# Designing a minibinder against a CRM domain

An arginine on a helix near the start of the target's chain stands out at this site, with a long arm and a positively charged tip. The target is a CRM domain-containing protein, shown here as what may be a single domain, and the binder is a 76-residue helical miniprotein.

Target: MLTGKQKRFLRAEAHHLTPIFQVGKGGVNENMITQIKEALEVRELIKVAILQNNNDDKHQVAEDLAAGAGAELVQLIGHTVVLYKESRENKTIKLP

Starting binder: SEAAYRQGVAEFLANYQRYADLAKKDEDAQDYFNNLNKLIQEFAKETEPEVRQYIAKNFVYTLKFLKKKIAEIEAQ

In silico complex, binder last:
């Protein structure tokens, strides 16, 4: 859905973001997915941290977060996941 | 800026083997190191000035994160 130019733009915009969710020992669950969906509707671009005590494959965690939230996986680098979803009612990010 | 990008690339290449060796010790550092190599290749291939600036910004920030991880590794 996102073009390569759009992904590069979003990665550049995400650098100053602080993670607002942490995936810990319990992994990805429905409550977390619900909260992520709500945050994406407000912010469109968010950062999620995978904590050191999480033993799951970080790539699978990132895919589960994106699929569960209906979001684009913009980046997984280190243990930081960047997700994007265009807001239905609060469109603020202007994609190139 | 492109100046910041070129300075960052020069620093990265000057320390290339040291960063490569130390990055093997930490999964996050390894991801940063690999991404920096990829970004250099992407910048070289990209012709659109706006996209080149996005790539350059991504490089400069990723290098900052790698250096922070390297410093942590060396302090152990």
């Amino acid at each position: 859905m996102l073009t390569g130019k759009q992904k590069r733009f979003l990665r550049a915009e995400a650098h100053h973001l602080t993670p607002i969710f942490q995936v810990g020992k319990g992994g990805v669950n429905e409550n977390m997915i619900t909260q992520i969906k709500e945050a994406l509707e407000v912010r469109e671009l968010i950062k999620v941290a995978i904590l050191q005590n999480n033993n799951d494959d970080k790539h699978q965690v990132a895919e589960d977060l994106a699929a569960g939230a209906g979001a684009e996986l913009v980046q997984l680098i280190g243990h930081t996941v960047v997700l994007y979803k265009e807001s239905r009612e609060n469109k603020t990010i202007k994609l190139p | 800026s492109e100046a910041a990008y070129r300075q960052g690339v020069a620093e990265f290449l000057a320390n290339y083997q040291r960063y490569a060796d130390l990055a093997k010790k930490d999964e996050d550092a390894q991801d940063y190191f690999n991404n920096l190599n990829k970004l250099i290749q992407e910048f070289a291939k990209e012709t659109e000035p706006e996209v080149r600036q996005y790539i350059a910004k991504n490089f400069v920030y990723t290098l900052k994160f790698l250096k922070k991880k390297i410093a942590e590794i060396e302090a152990q």

That arginine is R8. The site also includes the target's helical residues K5, F9, R11, A12, E13, H15, H16 and K58, strand residues Q75 and I77, and loop residues G78, H79 and P96.

None of these binders has been made or assayed, so every structure and binding effect is a prediction. Each round edits the incumbent, the best design so far. At first that is the starting binder, which has no reliably predicted position on the target.

## Round 1: I55L

What happens when I55, in the binder's third helix, becomes leucine?

Result: The edit is computed to be unfavorable, so I55 stays. Neither version docks convincingly, leaving no contacts to explain the difference between these similar hydrophobic side chains.

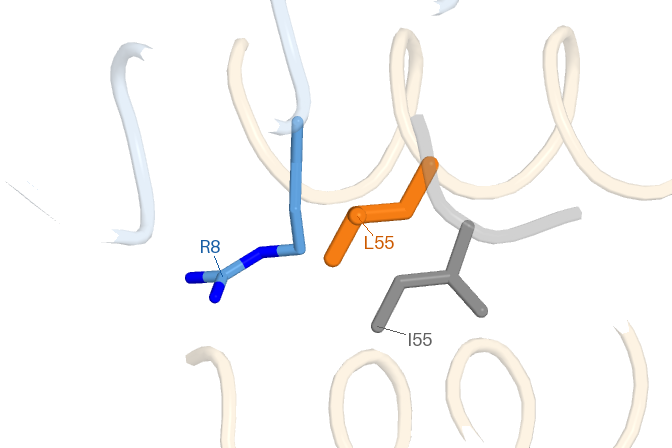
I55L beside target R8, with the old side chain in gray, the new one in orange and target residues in blue. Dashes in these pictures mark polar contacts in a single prediction; the description keeps to bonds found in a majority of the models.

## Round 2: E48D

How does the binder respond to a shorter acid in the loop before helix 3?

Result: E48D is computed to be strongly favorable and gives a new incumbent. The design now has a credible pose, in which D48 forms a salt bridge with target K5. Aspartate keeps the charge with one less methylene, so its shorter reach may suit this lysine better.

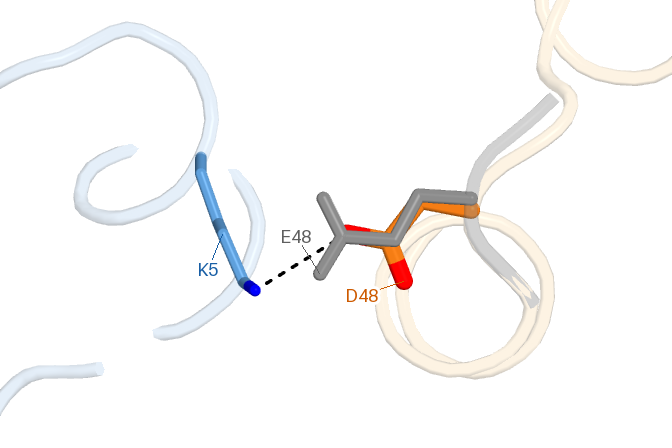
E48D with target K5.

## Round 3: N35M

Does methionine suit position 35, in the binder's second helix?

Result: N35M is computed to be unfavorable and is dropped. Both side chains rest against target I77. A hydrophobic partner for isoleucine sounds reasonable, but it adds no new contact, and the reason for the decline is unclear.

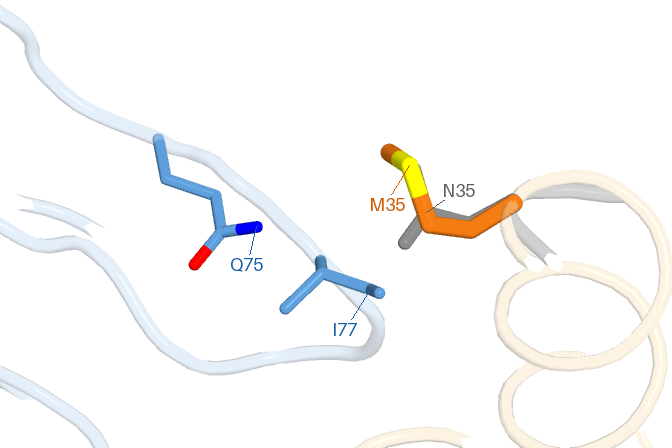
N35M with target Q75 and I77.

## Round 4: D31E

What does lengthening the acid at position 31 of helix 2 do?

Result: The computed effect is strongly unfavorable. D31, which stays, forms a salt bridge with target K58, lies against G78 and hydrogen-bonds to that glycine's backbone. With glutamate, the pose becomes uncertain. The charge is unchanged, which suggests that this spot demands a precise reach.

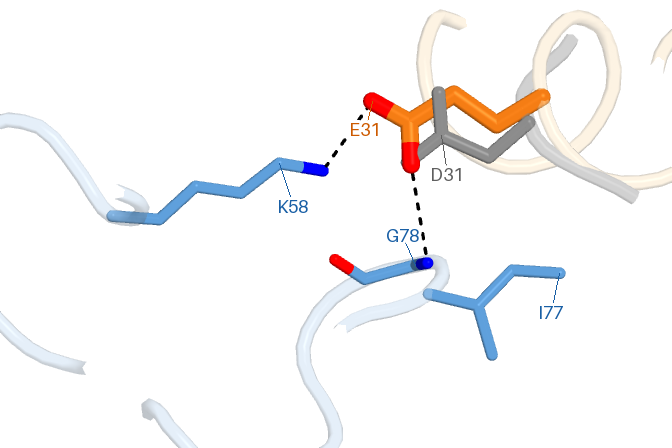
D31E with target K58, I77 and G78.

## Round 5: F65D

What follows when an acid replaces the aromatic F65 in helix 3?

Result: F65D is computed to be highly favorable and joins the incumbent. F65 only grazes target H15, and D65 has no lasting contact with the target, so direct contacts do not explain the gain. Extra negative charge near a basic surface is one possible cause.

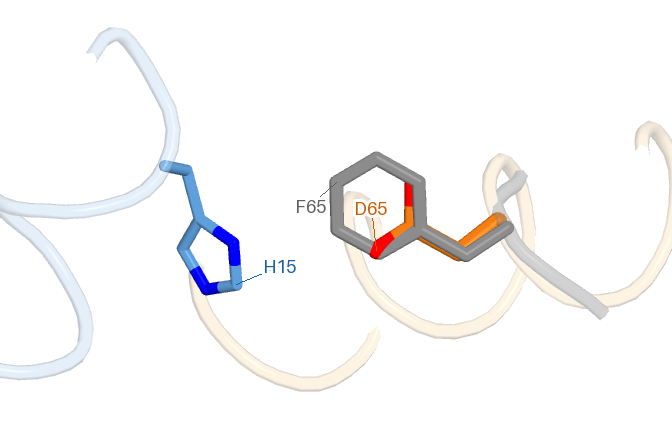
F65D with target H15.

## Round 6: D28E

How does glutamate compare with aspartate at position 28 of helix 2?

Result: It is computed to be unfavorable, and D28 stays. Both acids lie against target G78 and hydrogen-bond to H79. E28 also packs against H79, while binder Y61 gains contact with target A12.

However, binder K57 loses its salt bridge to target E13, and binder N58 loses its hydrogen bond to target H15. The longer side chain may shift the binder at the expense of helix 3.

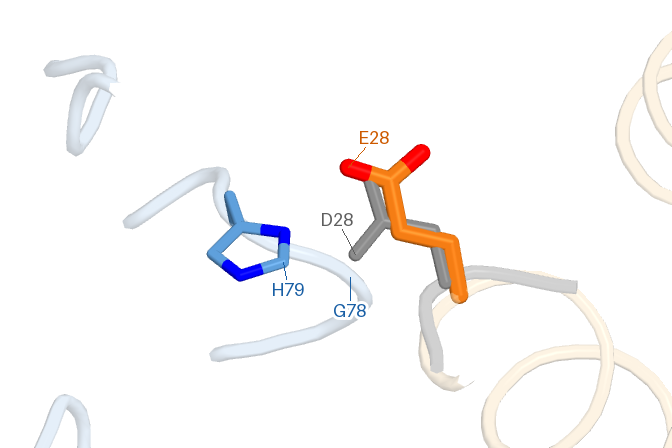
D28E with target G78 and H79.

## Round 7: Y54M

What if methionine takes the place of Y54 in helix 3?

Result: Y54M is computed to be very unfavorable and is set aside. Both residues nestle among target K5, R8, F9 and P96, so the contact partners alone do not explain it. A broad, rigid ring probably fits this patch better than a flexible chain.

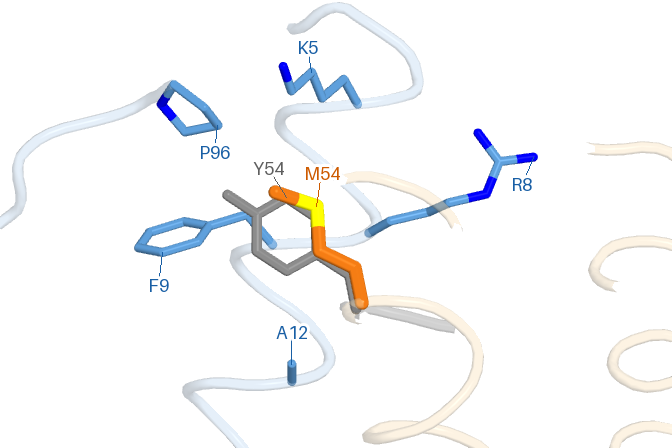
Y54M with target K5, R8, F9, A12 and P96.

## Round 8: E42K

What does reversing the charge at position 42 of helix 2 do?

Result: The reversal is computed to be strongly unfavorable, so E42 remains. The glutamate forms a salt bridge with target R8, whereas the lysine variant has no dependable pose. An attraction has likely turned into a repulsion.

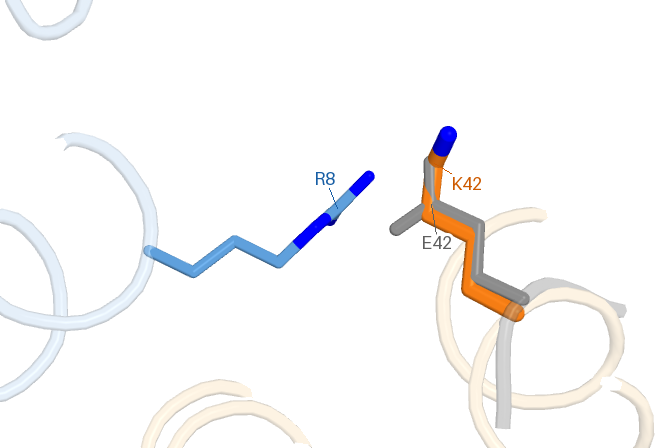
E42K with target R8.

## Round 9: V51Y

How does tyrosine fare in place of V51 in helix 3?

Result: It is computed to be highly unfavorable, and valine is kept. V51 sits against target K5 and R8. Y51 still touches K5 and adds a hydrogen bond to its backbone, but loses R8. The ring may be too bulky to tuck against both.

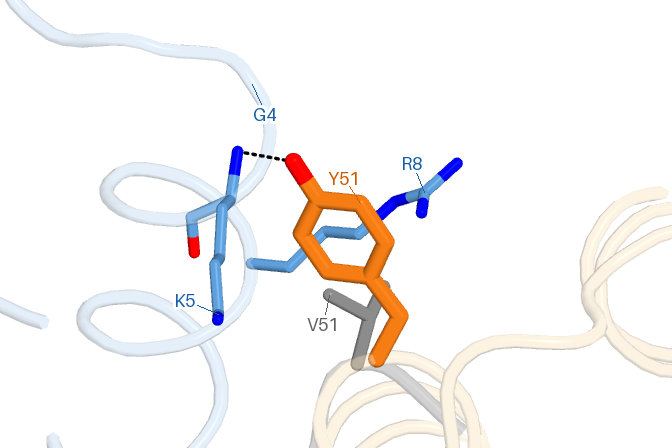
V51Y with target G4, K5 and R8.

## Round 10: T62V

What happens when T62 in helix 3 trades its hydroxyl for a methyl group?

Result: T62V is computed to be unfavorable and goes no further. Threonine just brushes target H15 and I77. Valine packs against I77, but binder N58 loses its hydrogen bond to H15, a loss that may outweigh the added hydrophobic contact.

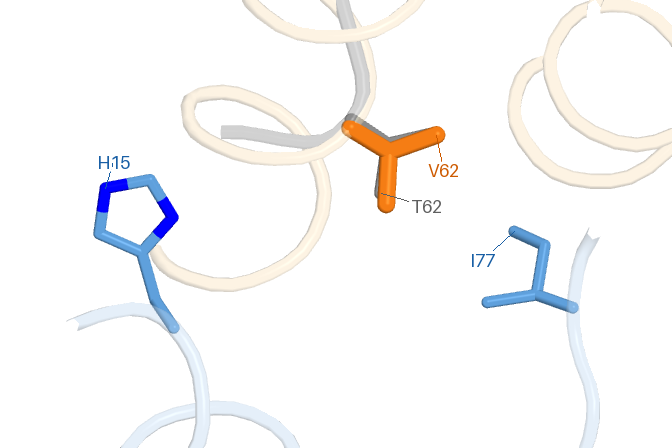
T62V with target H15 and I77.

## Round 11: E46Y

Does an aromatic ring suit position 46, in the loop after helix 2?

Result: The computed outcome for E46Y is strongly unfavorable, and E46 stays. Glutamate makes only glancing contact with target R8, yet the tyrosine variant cannot be placed with confidence. So slight a contact explains little, though lost negative charge or a disturbed loop could contribute.

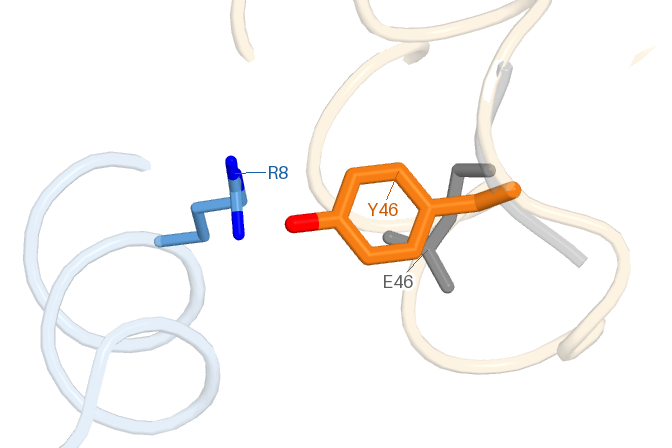
E46Y with target R8, the variant overlaid on the earlier design's pose.

## Round 12: D48L

What if the binder's loop residue D48 becomes leucine?

Result: D48L is computed to be very unfavorable and is discarded. Leucine cannot replace the salt bridge to target K5, and the pose is no longer reliable. Since glutamate also leaves the pose uncertain, this position seems to need both negative charge and a short side chain.

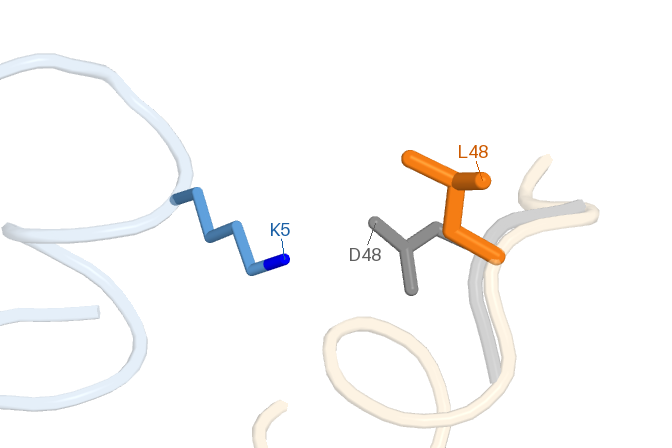
D48L with target K5, the variant overlaid on the earlier design's pose.

## Round 13: Y32N

How does a small amide compare with Y32 in helix 2?

Result: Y32N is computed to be strongly unfavorable, so tyrosine remains. Its ring lies against target I77, which asparagine hardly reaches. Binder D28 gains a hydrogen bond to the backbone of target H79, but this apparently cannot offset the lost hydrophobic cover.

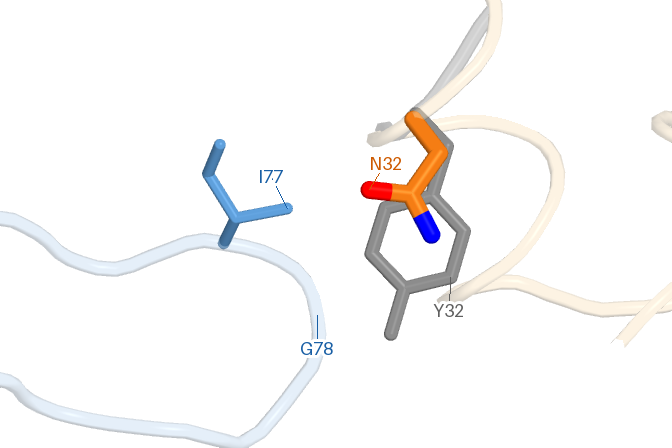
Y32N with target I77 and G78.

## Round 14: D31I

What does a branched hydrophobic residue do at position 31 of helix 2?

Result: D31I is computed to be highly unfavorable, and D31 is retained. Isoleucine's side chain can neither pair with target K58 nor hydrogen-bond to the G78 backbone, and no trustworthy pose emerges. Together with D31E, this suggests that both length and chemistry matter here.

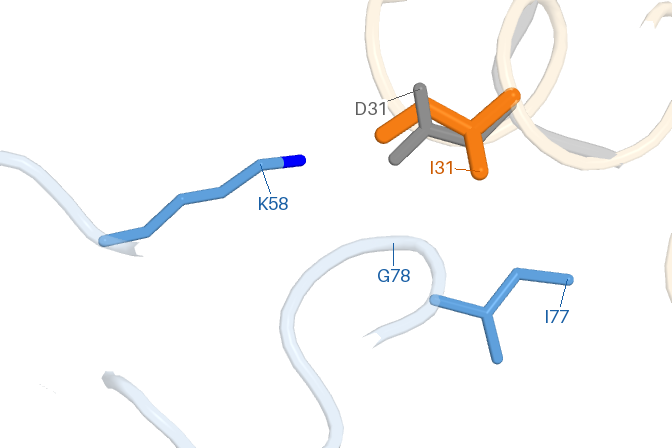
D31I with target K58, I77 and G78, the variant overlaid on the earlier design's pose.

## Round 15: V51W

How does the binder take to tryptophan at position 51 of helix 3?

Result: The edit is computed to be strongly unfavorable, leaving V51 in place. Valine's fit against target K5 and R8 gives way to an uncertain pose. As with tyrosine, crowding is the likely cause.

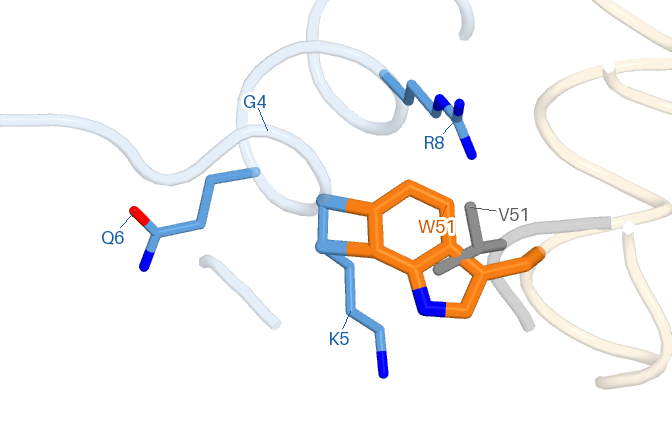
V51W with target G4, K5, Q6 and R8.

## Round 16: E42A

What happens when E42 in helix 2 is trimmed to alanine?

Result: E42A is computed to be very unfavorable and is not kept. The salt bridge to target R8 dwindles to a faint touch, and binder N58 loses its hydrogen bond to the R8 backbone. Alanine brings no opposing charge, so the salt bridge itself appears to matter.

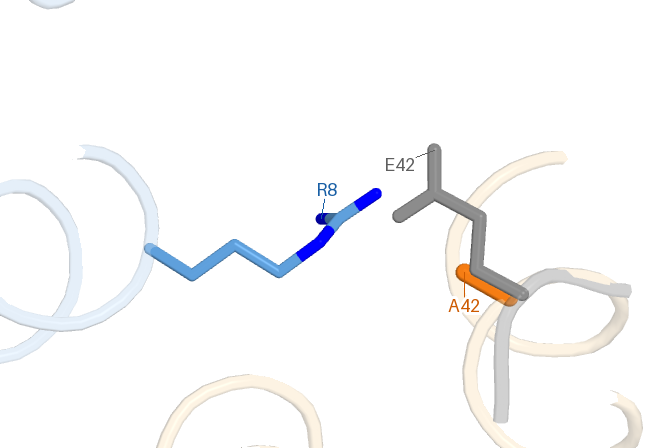
E42A with target R8.

## Round 17: N58D

What does turning the binder's N58, in helix 3, into an acid do?

Result: N58D is computed to be favorable and enters the incumbent. Asparagine hydrogen-bonds to target H15 and the backbones of R8 and A12, and packs against R11 and A12. Aspartate keeps the H15 bond and exchanges the rest for a salt bridge with R8.

Binder K57 also gains packing and a hydrogen bond with target H16. Another acid facing R8 plausibly drives the gain, perhaps helped by these neighboring contacts.

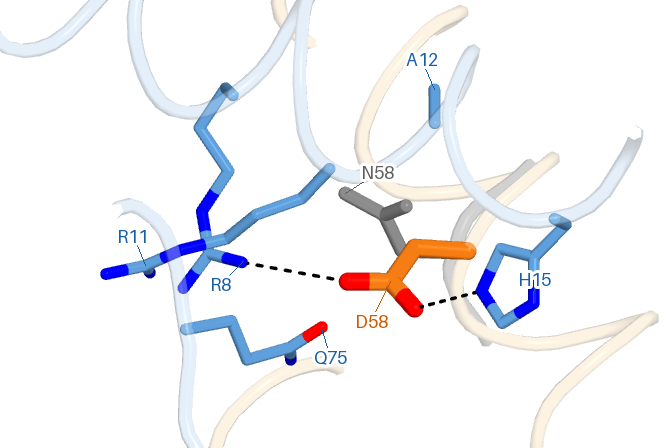
N58D with target R8, R11, A12, H15 and Q75.

## Round 18: D28N

What does turning D28, in helix 2, into an amide do?

Result: D28N is computed to be roughly neutral, and the incumbent keeps aspartate. Both residues lie against target G78 and hydrogen-bond to H79. Taken with D28E, this suggests that length matters more than charge here.

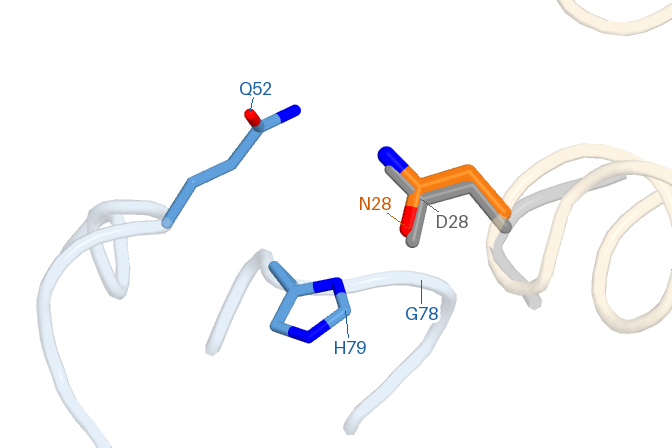
D28N with target Q52, G78 and H79.

## The best design

The best design carries E48D, F65D and N58D. Its predicted binding is far better than the starting binder's, and its interface is modelled with confidence.

Final binder: SEAAYRQGVAEFLANYQRYADLAKKDEDAQDYFNNLNKLIQEFAKETDPEVRQYIAKDFVYTLKDLKKKIAEIEAQ

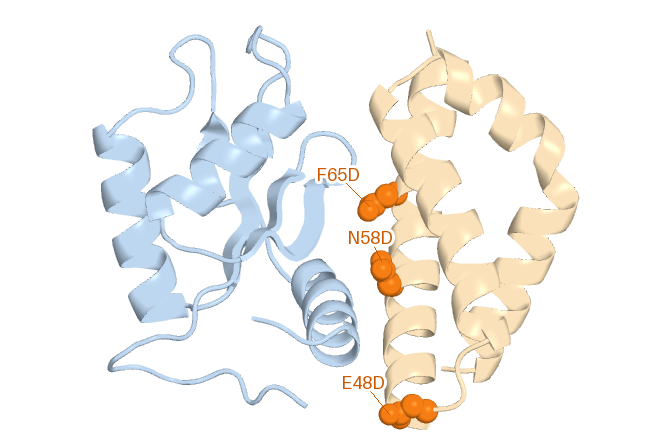
The final complex, with the target in pale blue, the binder in pale orange and the side chains that differ from the start as orange spheres.

## What this target wants from a binder

The predictions favor well-placed acids facing the target's basic residues. Binder E42 and D58 pair with R8, D48 and E50 with K5, and E27 and D31 with target K58. Positions 31 and 48 prefer aspartate to glutamate, while position 28 accepts a short acid or amide. Aspartate is also favored over phenylalanine at 65, despite making no stable contact.

For packing, the predictions favor aromatic Y54 against the target's K5, R8, F9 and P96, aromatic Y32 against I77, and compact V51 against K5 and R8. In the model, binder K57 and Y61 extend the interface across target E13, H15 and H16, though neither was edited, and nor were E27 and E50.

The predictions argue against replacing the acids at 31, 42, 46 and 48, putting bulky rings at 51, or removing the rings at 32 and 54. They also give no reward for more hydrophobic residues at 35 or 62, even though both can reach target I77.